Substitutions in an antibody Fv against a putative endoribonuclease L-PSP

The target was a putative endoribonuclease L-PSP from Actinomycetes: MAVSGQVPVDADGAVVGIDDPERQMRQVFHNLGVALAAAGSGFDRLLRITVYLTDLADLAVFRQVRDEHLDPAELPASSLVQVAGLVNPAFRVEIDALAAR

The starting Fv, numbered sequentially along each chain, was: VH: EVQLVESGGGLVQPGGSLRLSCEASEITLQIYYMNWVRQAPGKGLEWVSIILLSGKTFYADSVKGRFTISRDNSKNTMYLQMNSLRAEDTAVYYCAREENPEIIDFWGQGTLVTVSS VL: QSVLTQPPSVSAAPGQKVTISCSGSSSNVRISYLSWYQQLPGTAPKLLIYDANKRPSGIPDRFSGSKSGTSATLGITGLQTGDEADYYCGTQGTGKREVVFGGGTKLTVL

Predicted complex (target, then binder):
């Protein structure tokens, strides 16, 4: 199953963590977990993720927050790329995924 | 309406064990980060433990190795297994939800644990 | 010893304004994530302010929050006797999945 790209918005759709990549990344991982659960899946069922960053300086923060949510010994396949921008200029990160059910 | 109901508190001797439960209604615990926070009588709030959506868990240093947080999604219930209890563990224990990460937005009413000879 | 420092008590008359400070070290806490909680006597804490300055639905606008540097401030205007409570700041620890609370401030409305 494919999970649409998750962006740093809260449950009301408001942008969180403006200029704060750590806050944005925690919100995105949370939103990913919610989407996985709604589809009968979970973080332990991830096959791969694609990570879109607007600034590669955020890479260390991404790895920190990833390790809060994923088991470092059993990471999914991943691609991480820098992009020129995301649909909202305040977004620093977006993550999509493939997961088993 | 959302409810978080803690249970399992009581009087226990030092070195004993208790298991606390937090049953949720009108929300599915699986999609929230869930915390235990405690408050000793007449004292302030102290964070105890969190369980993330992934099932990963983290603990305050004061309880590491003695307390275990867990979740049973089929029962919509979170647990705190407390072993090797000490007098300083005496507190009201609250279960607390993070609807969004890092923001505790809802608290249960708490269950009292008293550790005394 | 708390890494978030609050005054132990504040007081003011009904109808007045009060502020409660919460100070931390930037190396251990993230003030941008800071929340304020109200705990009325004999009750569980209740979220009052999140992300330093945002109000959840149902919290009146006479409660406000602000931040500067490693410090946050809760403001309460139009004080009512029902505002007598303990107030706690809390935030995410830096680089850890833990919540750090201030020591609490008792508000007395005289």
């Amino acid at each position: 199953m494919a999970v649409s790209g998750q962006v740093p918005v809260d449950a009301d759709g408001a942008v969180v963590g403006i200029d704060d990549p750590e806050r944005q990344m925690r919100q995105v991982f949370h939103n990913l977990g919610v989407a996985l659960a709604a589809a009968g899946s979970g973080f332990d069922r991830l096959l791969r993720i694609t990570v879109y960053l607007t600034d590669l300086a955020d890479l260390a923060v991404f790895r920190q927050v990833r390790d809060e949510h994923l088991d470092p010994a059993e990471l999914p396949a991943s691609s991480l790329v820098q992009v020129a921008g995301l649909v909202n200029p305040a977004f620093r990160v977006e993550i999509d995924a493939l997961a088993a059910r | 309406e959302v409810q978080l109901v803690e249970s399992g508190g009581g009087l226990v001797q030092p070195g004993g064990s208790l298991r606390l439960s937090c049953e949720a209604s009108e929300i599915t615990l699986q999609i929230y980060y869930m915390n235990w926070v405690r408050q000793a009588p007449g004292k302030g709030l102290e964070w105890v433990s969190i369980i993330l959506l992934s099932g990963k868990t983290f603990y305050a240093d004061s309880v590491k190795g003695r307390f275990t947080i867990s979740r049973d999604n089929s029962k919509n219930t979170m647990y705190l297994q407390m072993n090797s209890l000490r007098a300083e563990d005496t507190a009201v224990y609250y279960c607390a939800r993070e609807e969004n990460p890092e923001i505790i937005d809802f608290w249960g009413q708490g269950t009292l644990v008293t550790v005394s000879s | 010893q708390s890494v978030l420092t609050q005054p132990p008590s504040v007081s003011a008359a009904p109808g007045q304004k009060v502020t409660i400070s919460c100070s931390g070290s930037s190396s251990n806490v993230r003030i941008s994530y800071l929340s304020w909680y109200q705990q009325l006597p004999g009750t569980a804490p209740k979220l009052l302010i999140y992300d330093a300055n945002k109000r959840p639905s149902g919290i009146p606008d006479r409660f406000s929050g602000s931040k500067s540097g490693t410090s946050a401030t809760l403001g309460i205007t139009g004080l009512q006797t029902g505002d007598e409570a303990d107030y706690y700041c809390g935030t995410q620890g830096t680089g850890k999945r833990e919540v750090v609370f201030g020591g609490g401030t008792k508000l007395t409305v005289l």

All structures and binding changes were computational predictions rather than measurements.

1. The first candidate carried heavy-chain Asn100→Thr + light-chain Val29→Leu. Asn100 had touched target Asp10 and hydrogen-bonded to Gln27 and the Ala11 backbone, while Val29 had no stable contact. Computed binding was essentially unchanged, and the starting design remained the parent. Thr100 only grazed target Arg23 and Gln27, and Leu29 stayed unengaged, suggesting that the asparagine's bonds were dispensable.

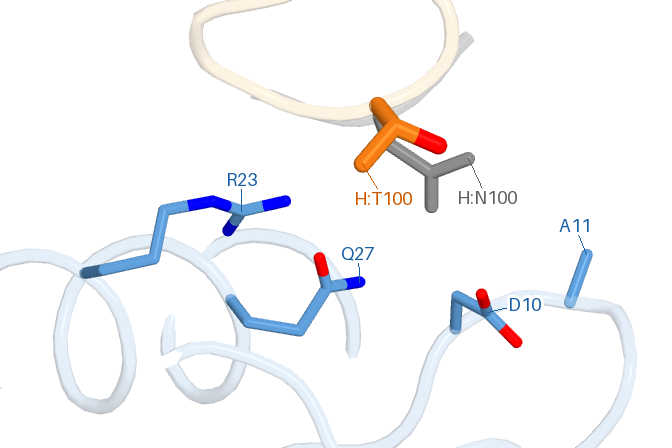
Heavy-chain Asn100→Thr, with the old side chain gray, the new one orange, and target Asp10, Ala11, Arg23 and Gln27 blue. Only one of the repeated predictions is pictured each time, with dashes for its possible hydrogen bonds; the text counts only contacts that most of the models share.

2. Heavy-chain Ser54→Tyr + Glu99→Tyr replaced a serine that touched target Phe43 and hydrogen-bonded to the His69 backbone, and a glutamate whose backbone bonded to target His30. Predicted affinity fell, so the parent was kept. Tyr54 rested against target Phe43 and Tyr99 against target Ala11, apparently a poor exchange for the lost hydrogen bonds.

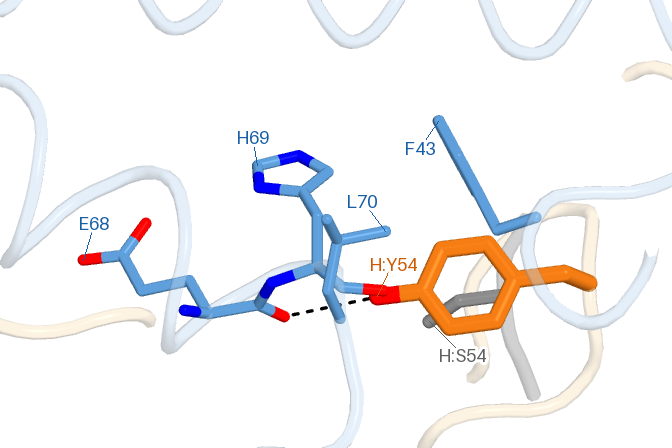
Heavy-chain Ser54→Tyr beside target Phe43 and Glu68 to Leu70.

3. Heavy-chain Leu53→Val + Asn100→Thr shortened a CDR-H2 leucine lying against target Gly33, Val34 and Phe43, and again replaced the asparagine bonded to target Ala11 and Gln27. Computed binding went up sharply, and this candidate became the parent. The Fv shifted: Val53 met target Phe43 and His69 and formed a backbone-to-backbone hydrogen bond with Glu68, while Thr100 brushed target Gln27. Heavy-chain Ile31 reached target Gly33 and Val34, and heavy-chain Tyr32 reached target His30. Since Thr100 had appeared neutral earlier, the smaller valine probably permitted the better fit.

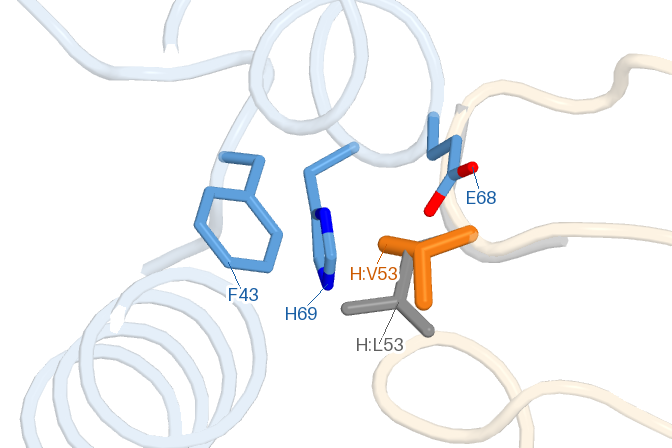
Heavy-chain Leu53→Val near target Phe43, Glu68 and His69, with the old binder overlaid on the new pose.

4. Next came heavy-chain Ser54→Asn + light-chain Tyr33→Ser. Ser54 now hydrogen-bonded to the backbone of target Asp67 and Glu68, while Tyr33 bonded to target Asp20 and leaned on Arg23. The modelled interaction got weaker, and the pair was dropped. Asn54 still bonded to the target backbone, but Ser33 made no lasting contact, so losing the tyrosine's reach was a plausible cause.

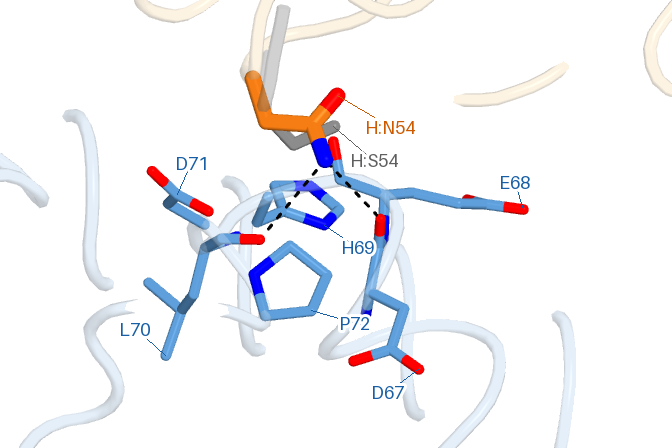
Heavy-chain Ser54→Asn alongside target Asp67 to Pro72.

5. Heavy-chain Thr28→Leu + Tyr33→Trp + Pro101→Glu + Ile103→Asp altered CDR-H1 and CDR-H3. Tyr33 had hydrogen-bonded to target Glu68 and touched His69, Pro101 had contacted target Arg26, and Thr28 and Ile103 had skimmed target Ala37 and Arg23, respectively. The predicted effect was strongly negative, and the parent stood. Trp33 touched target Arg26, Glu68 and His69 without the hydrogen bond, Glu101 formed a salt bridge with target Arg23, Leu28 stayed peripheral and Asp103 lost contact. Extra bulk or the cost of desolvating new charges may have outweighed the bridge.

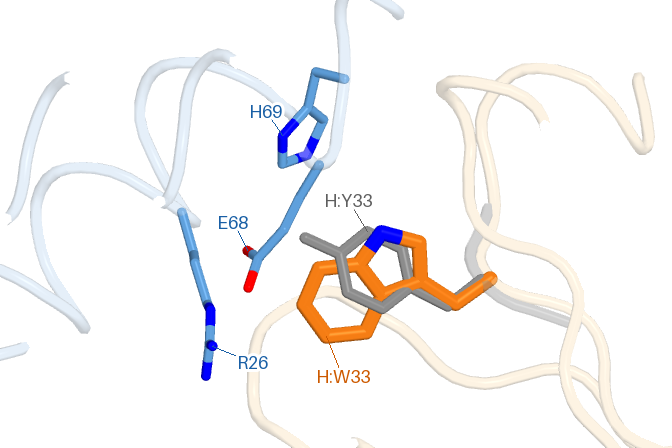
Heavy-chain Tyr33→Trp among target Arg26, Glu68 and His69.

6. Heavy-chain Ser54→Arg + light-chain Tyr33→Ile revisited the serine bonded to target Asp67 and Glu68 and the tyrosine contacting target Asp20 and Arg23. This candidate was predicted to bind much worse and was discarded. Arg54 lost the bonds to target Glu68, and Ile33 touched target Arg23 but had no hydroxyl for Asp20. Heavy-chain Ile31 and Tyr32 also lost their helix contacts, suggesting a wider disturbance.

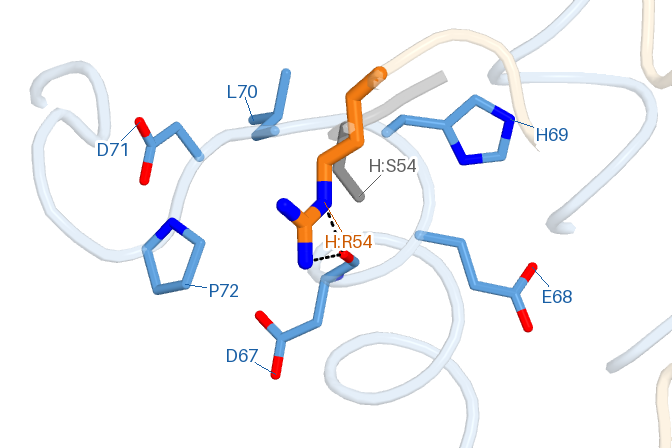
Heavy-chain Ser54→Arg alongside target Asp67 to Pro72.

7. Heavy-chain Tyr33→Met + light-chain Asp51→Asn changed a hydrogen-bond partner of target Glu68 and a salt-bridge partner of target Arg23. Computed binding went down, and neither was retained. Met33 lay against target Glu68 and His69 without that bond, while Asn51 offered target Arg23 only a hydrogen bond. Losing either the aromatic ring or the charge pairing could have been responsible.

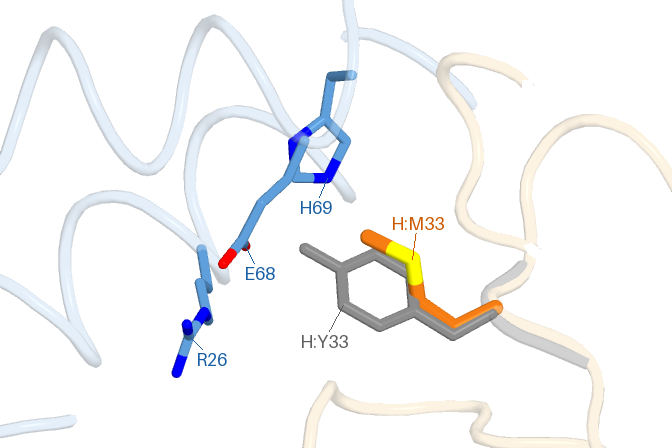
Heavy-chain Tyr33→Met among target Arg26, Glu68 and His69.

8. In heavy-chain Leu52→Tyr + light-chain Asp51→Gly, the leucine had touched target Glu68 and the aspartate had paired with target Arg23. Predicted affinity held about level, leaving the parent in place. Tyr52 kept the leucine's contact, whereas Gly51 made none. The salt bridge therefore seemed nonessential, although new contacts from heavy-chain Thr28 and Ile31 may have compensated.

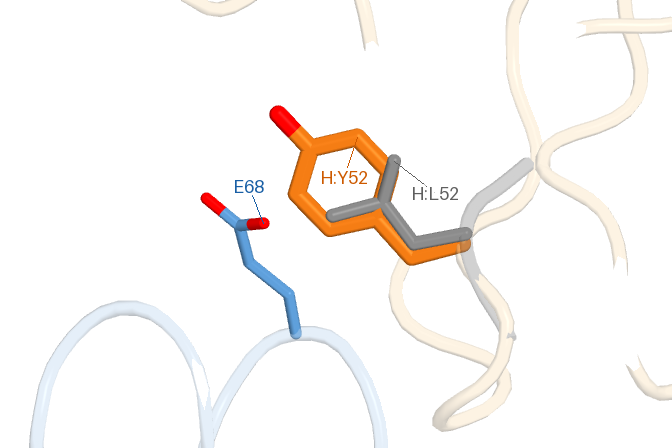
Heavy-chain Leu52→Tyr next to target Glu68.

9. Heavy-chain Ser54→Glu + light-chain Asp51→Val replaced the serine bonded to target Asp67 and Glu68 and the aspartate paired with target Arg23. The modelled interaction got much weaker, and the parent was kept. In a shifted pose, Glu54 touched target Phe43 and His69 without the backbone bonds, and Val51 was disengaged. A longer, negative side chain probably suited the acidic end of this target helix poorly.

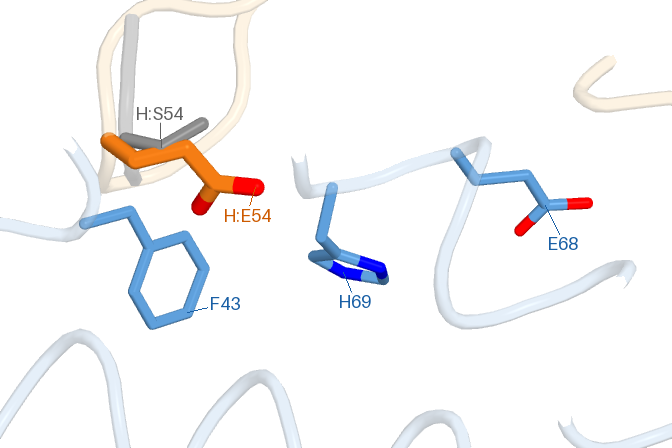
Heavy-chain Ser54→Glu near target Phe43, Glu68 and His69, with the old binder overlaid on the new pose.

10. Heavy-chain Glu99→Ser + Pro101→Val changed CDR-H3, where the glutamate had grazed target His30 and the proline had rested on target Arg26. Predicted affinity rose, making this the parent. Ser99 had no stable contact, but Val101 lay against target Arg23 and bonded to it through its own backbone, while heavy-chain Thr100 gained a hydrogen bond to target Gln27. Removing proline's constraint may have let the loop settle along the helix, though neither substitution was tested alone.

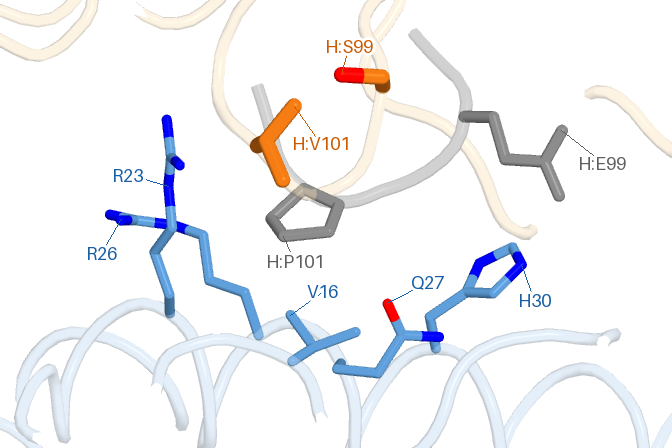
Heavy-chain Glu99→Ser + Pro101→Val facing target Arg23, Arg26, Gln27 and His30.

11. Heavy-chain Tyr32→Lys + light-chain Tyr33→Phe altered the tyrosines that, respectively, touched target His30 and engaged target Asp20 and Arg23. Computed binding went down steeply, and the candidate was set aside. No reliable pose emerged, so contacts could not explain the loss.

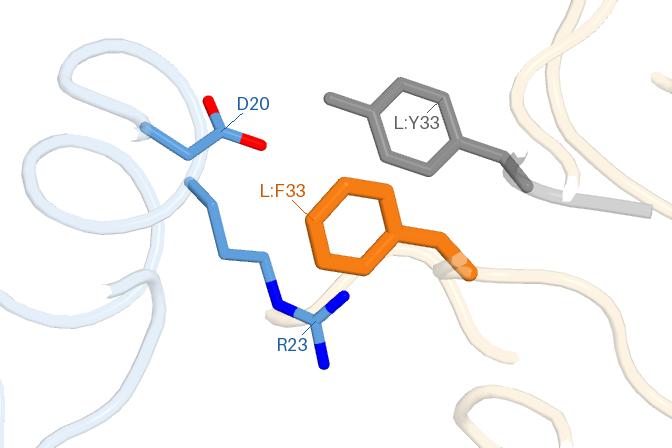
Light-chain Tyr33→Phe with target Asp20 and Arg23.

12. Heavy-chain Ser54→Gly + Thr100→Ala removed hydroxyls from residues bonded, respectively, to the backbone of target Asp67 and Glu68 and to target Gln27. The predicted effect was neutral, and the parent stayed. Gly54 preserved the main-chain bond to target Glu68, and Ala100 touched target Gln27 and His30. Small size may thus have mattered more than side-chain hydrogen bonding.

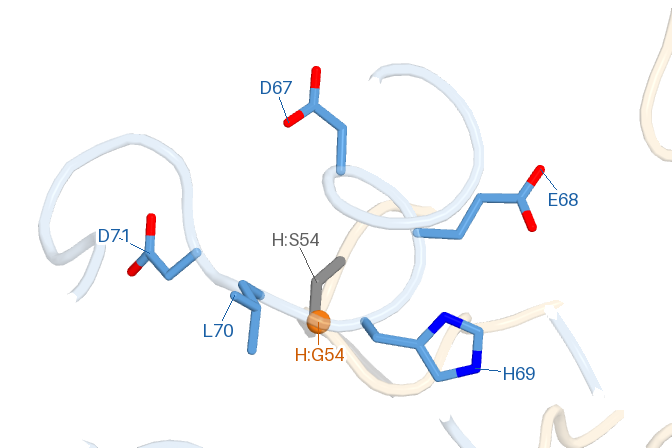
Heavy-chain Ser54→Gly alongside target Asp67 to Asp71.

13. This candidate combined heavy-chain Tyr33→Phe + light-chain Val29→Leu + Gly93→Glu + Val99→Trp. Only the tyrosine had made stable contact, bonding to target Glu68 and touching His69. The Fv was predicted to bind better and became the parent. Phe33 kept both neighbours without the hydrogen bond, suggesting that the ring sufficed, and the new light-chain residues stayed unengaged. The contacts did not explain the gain.

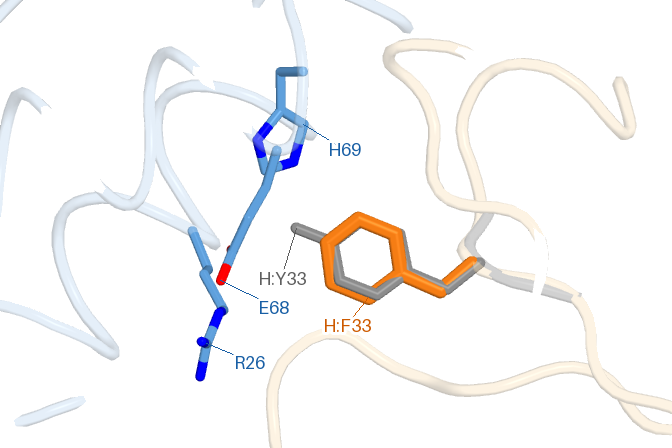
Heavy-chain Tyr33→Phe among target Arg26, Glu68 and His69.

14. Heavy-chain Tyr32→Gln + Thr100→Tyr + Glu102→Lys + light-chain Tyr33→Asp followed. Tyr32 had touched target His30, Thr100 had bonded to target Gln27, Glu102 had paired with target Arg26 near Glu22, and Tyr33 had engaged target Asp20 and Arg23. Predicted affinity fell sharply, and none was adopted. Tyr100 spread over target Arg26, Gln27 and His30, and Lys102 formed a salt bridge with target Glu22. Gln32 and Asp33 lost contact, however, which possibly outweighed those additions.

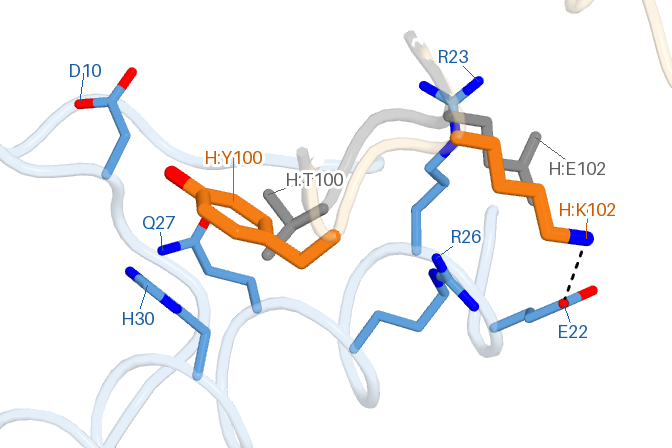
Heavy-chain Thr100→Tyr + Glu102→Lys facing target Glu22, Arg26, Gln27 and His30.

15. Heavy-chain Ile31→Arg + Tyr32→Ser + Phe33→Leu + Ser54→Lys replaced CDR-H1 residues covering target His30, Gly33, Val34, Glu68 and His69, along with the serine bonded to target Asp67 and Glu68. The modelled interaction got far weaker, and the parent was retained. The Fv could not be placed with confidence, leaving the cause unresolved.

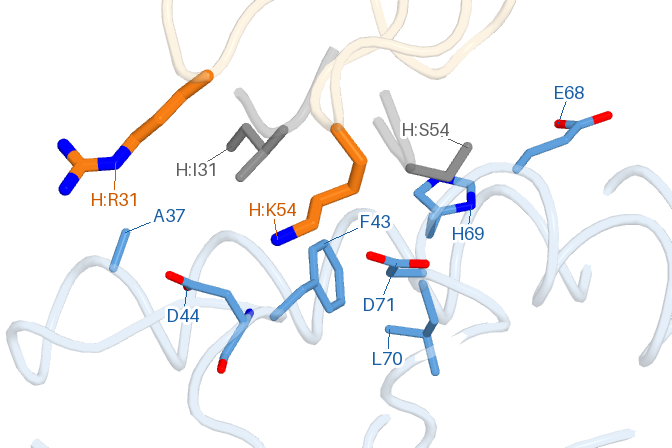
Heavy-chain Ile31→Arg + Ser54→Lys with target Ala37, Phe43, Glu68 and His69.

Candidate 13 was the best design and was predicted to bind far better than the start. It carried heavy-chain Tyr33→Phe + Leu53→Val + Glu99→Ser + Asn100→Thr + Pro101→Val and light-chain Val29→Leu + Gly93→Glu + Val99→Trp.

Its sequence was: VH: EVQLVESGGGLVQPGGSLRLSCEASEITLQIYFMNWVRQAPGKGLEWVSIILVSGKTFYADSVKGRFTISRDNSKNTMYLQMNSLRAEDTAVYYCARESTVEIIDFWGQGTLVTVSS VL: QSVLTQPPSVSAAPGQKVTISCSGSSSNLRISYLSWYQQLPGTAPKLLIYDANKRPSGIPDRFSGSKSGTSATLGITGLQTGDEADYYCGTQETGKREWVFGGGTKLTVL

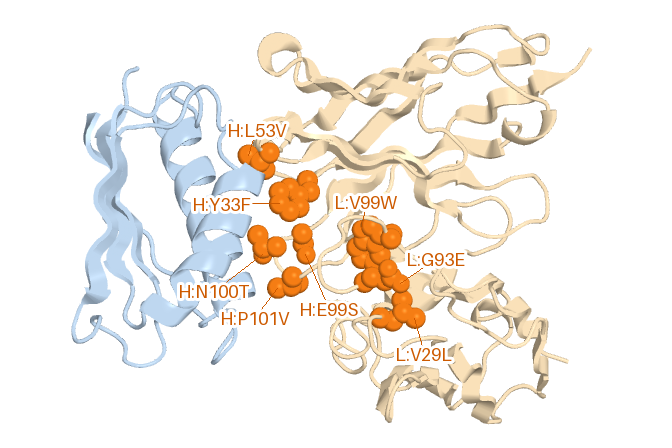
The final complex, with the target pale blue, the binder pale orange and side chains differing from the start as orange spheres.

Around target Phe43 and Asp67 to Leu70, the predictions favored compact heavy-chain residues able to bond backbone to backbone with target Glu68: valine at 53 and serine or glycine at 54, with phenylalanine nearby at 33. Along the target helix from Arg23 to Val34, they favored heavy-chain residues that were hydrophobic at 31 and 101, aromatic at 32 and small at 100. They also favored keeping light-chain Tyr33 against target Asp20 and Arg23. Salt bridges from heavy-chain Glu102 and light-chain Arg30, Asp51 and Arg97 completed the interface, although none was shown to be essential.

The predictions disfavored larger residues at heavy-chain 54 and replacement of heavy-chain Tyr32 or light-chain Tyr33, and new salt bridges did not rescue candidates that lost other contacts. Because substitutions always came in combination, these positional preferences remained inferences.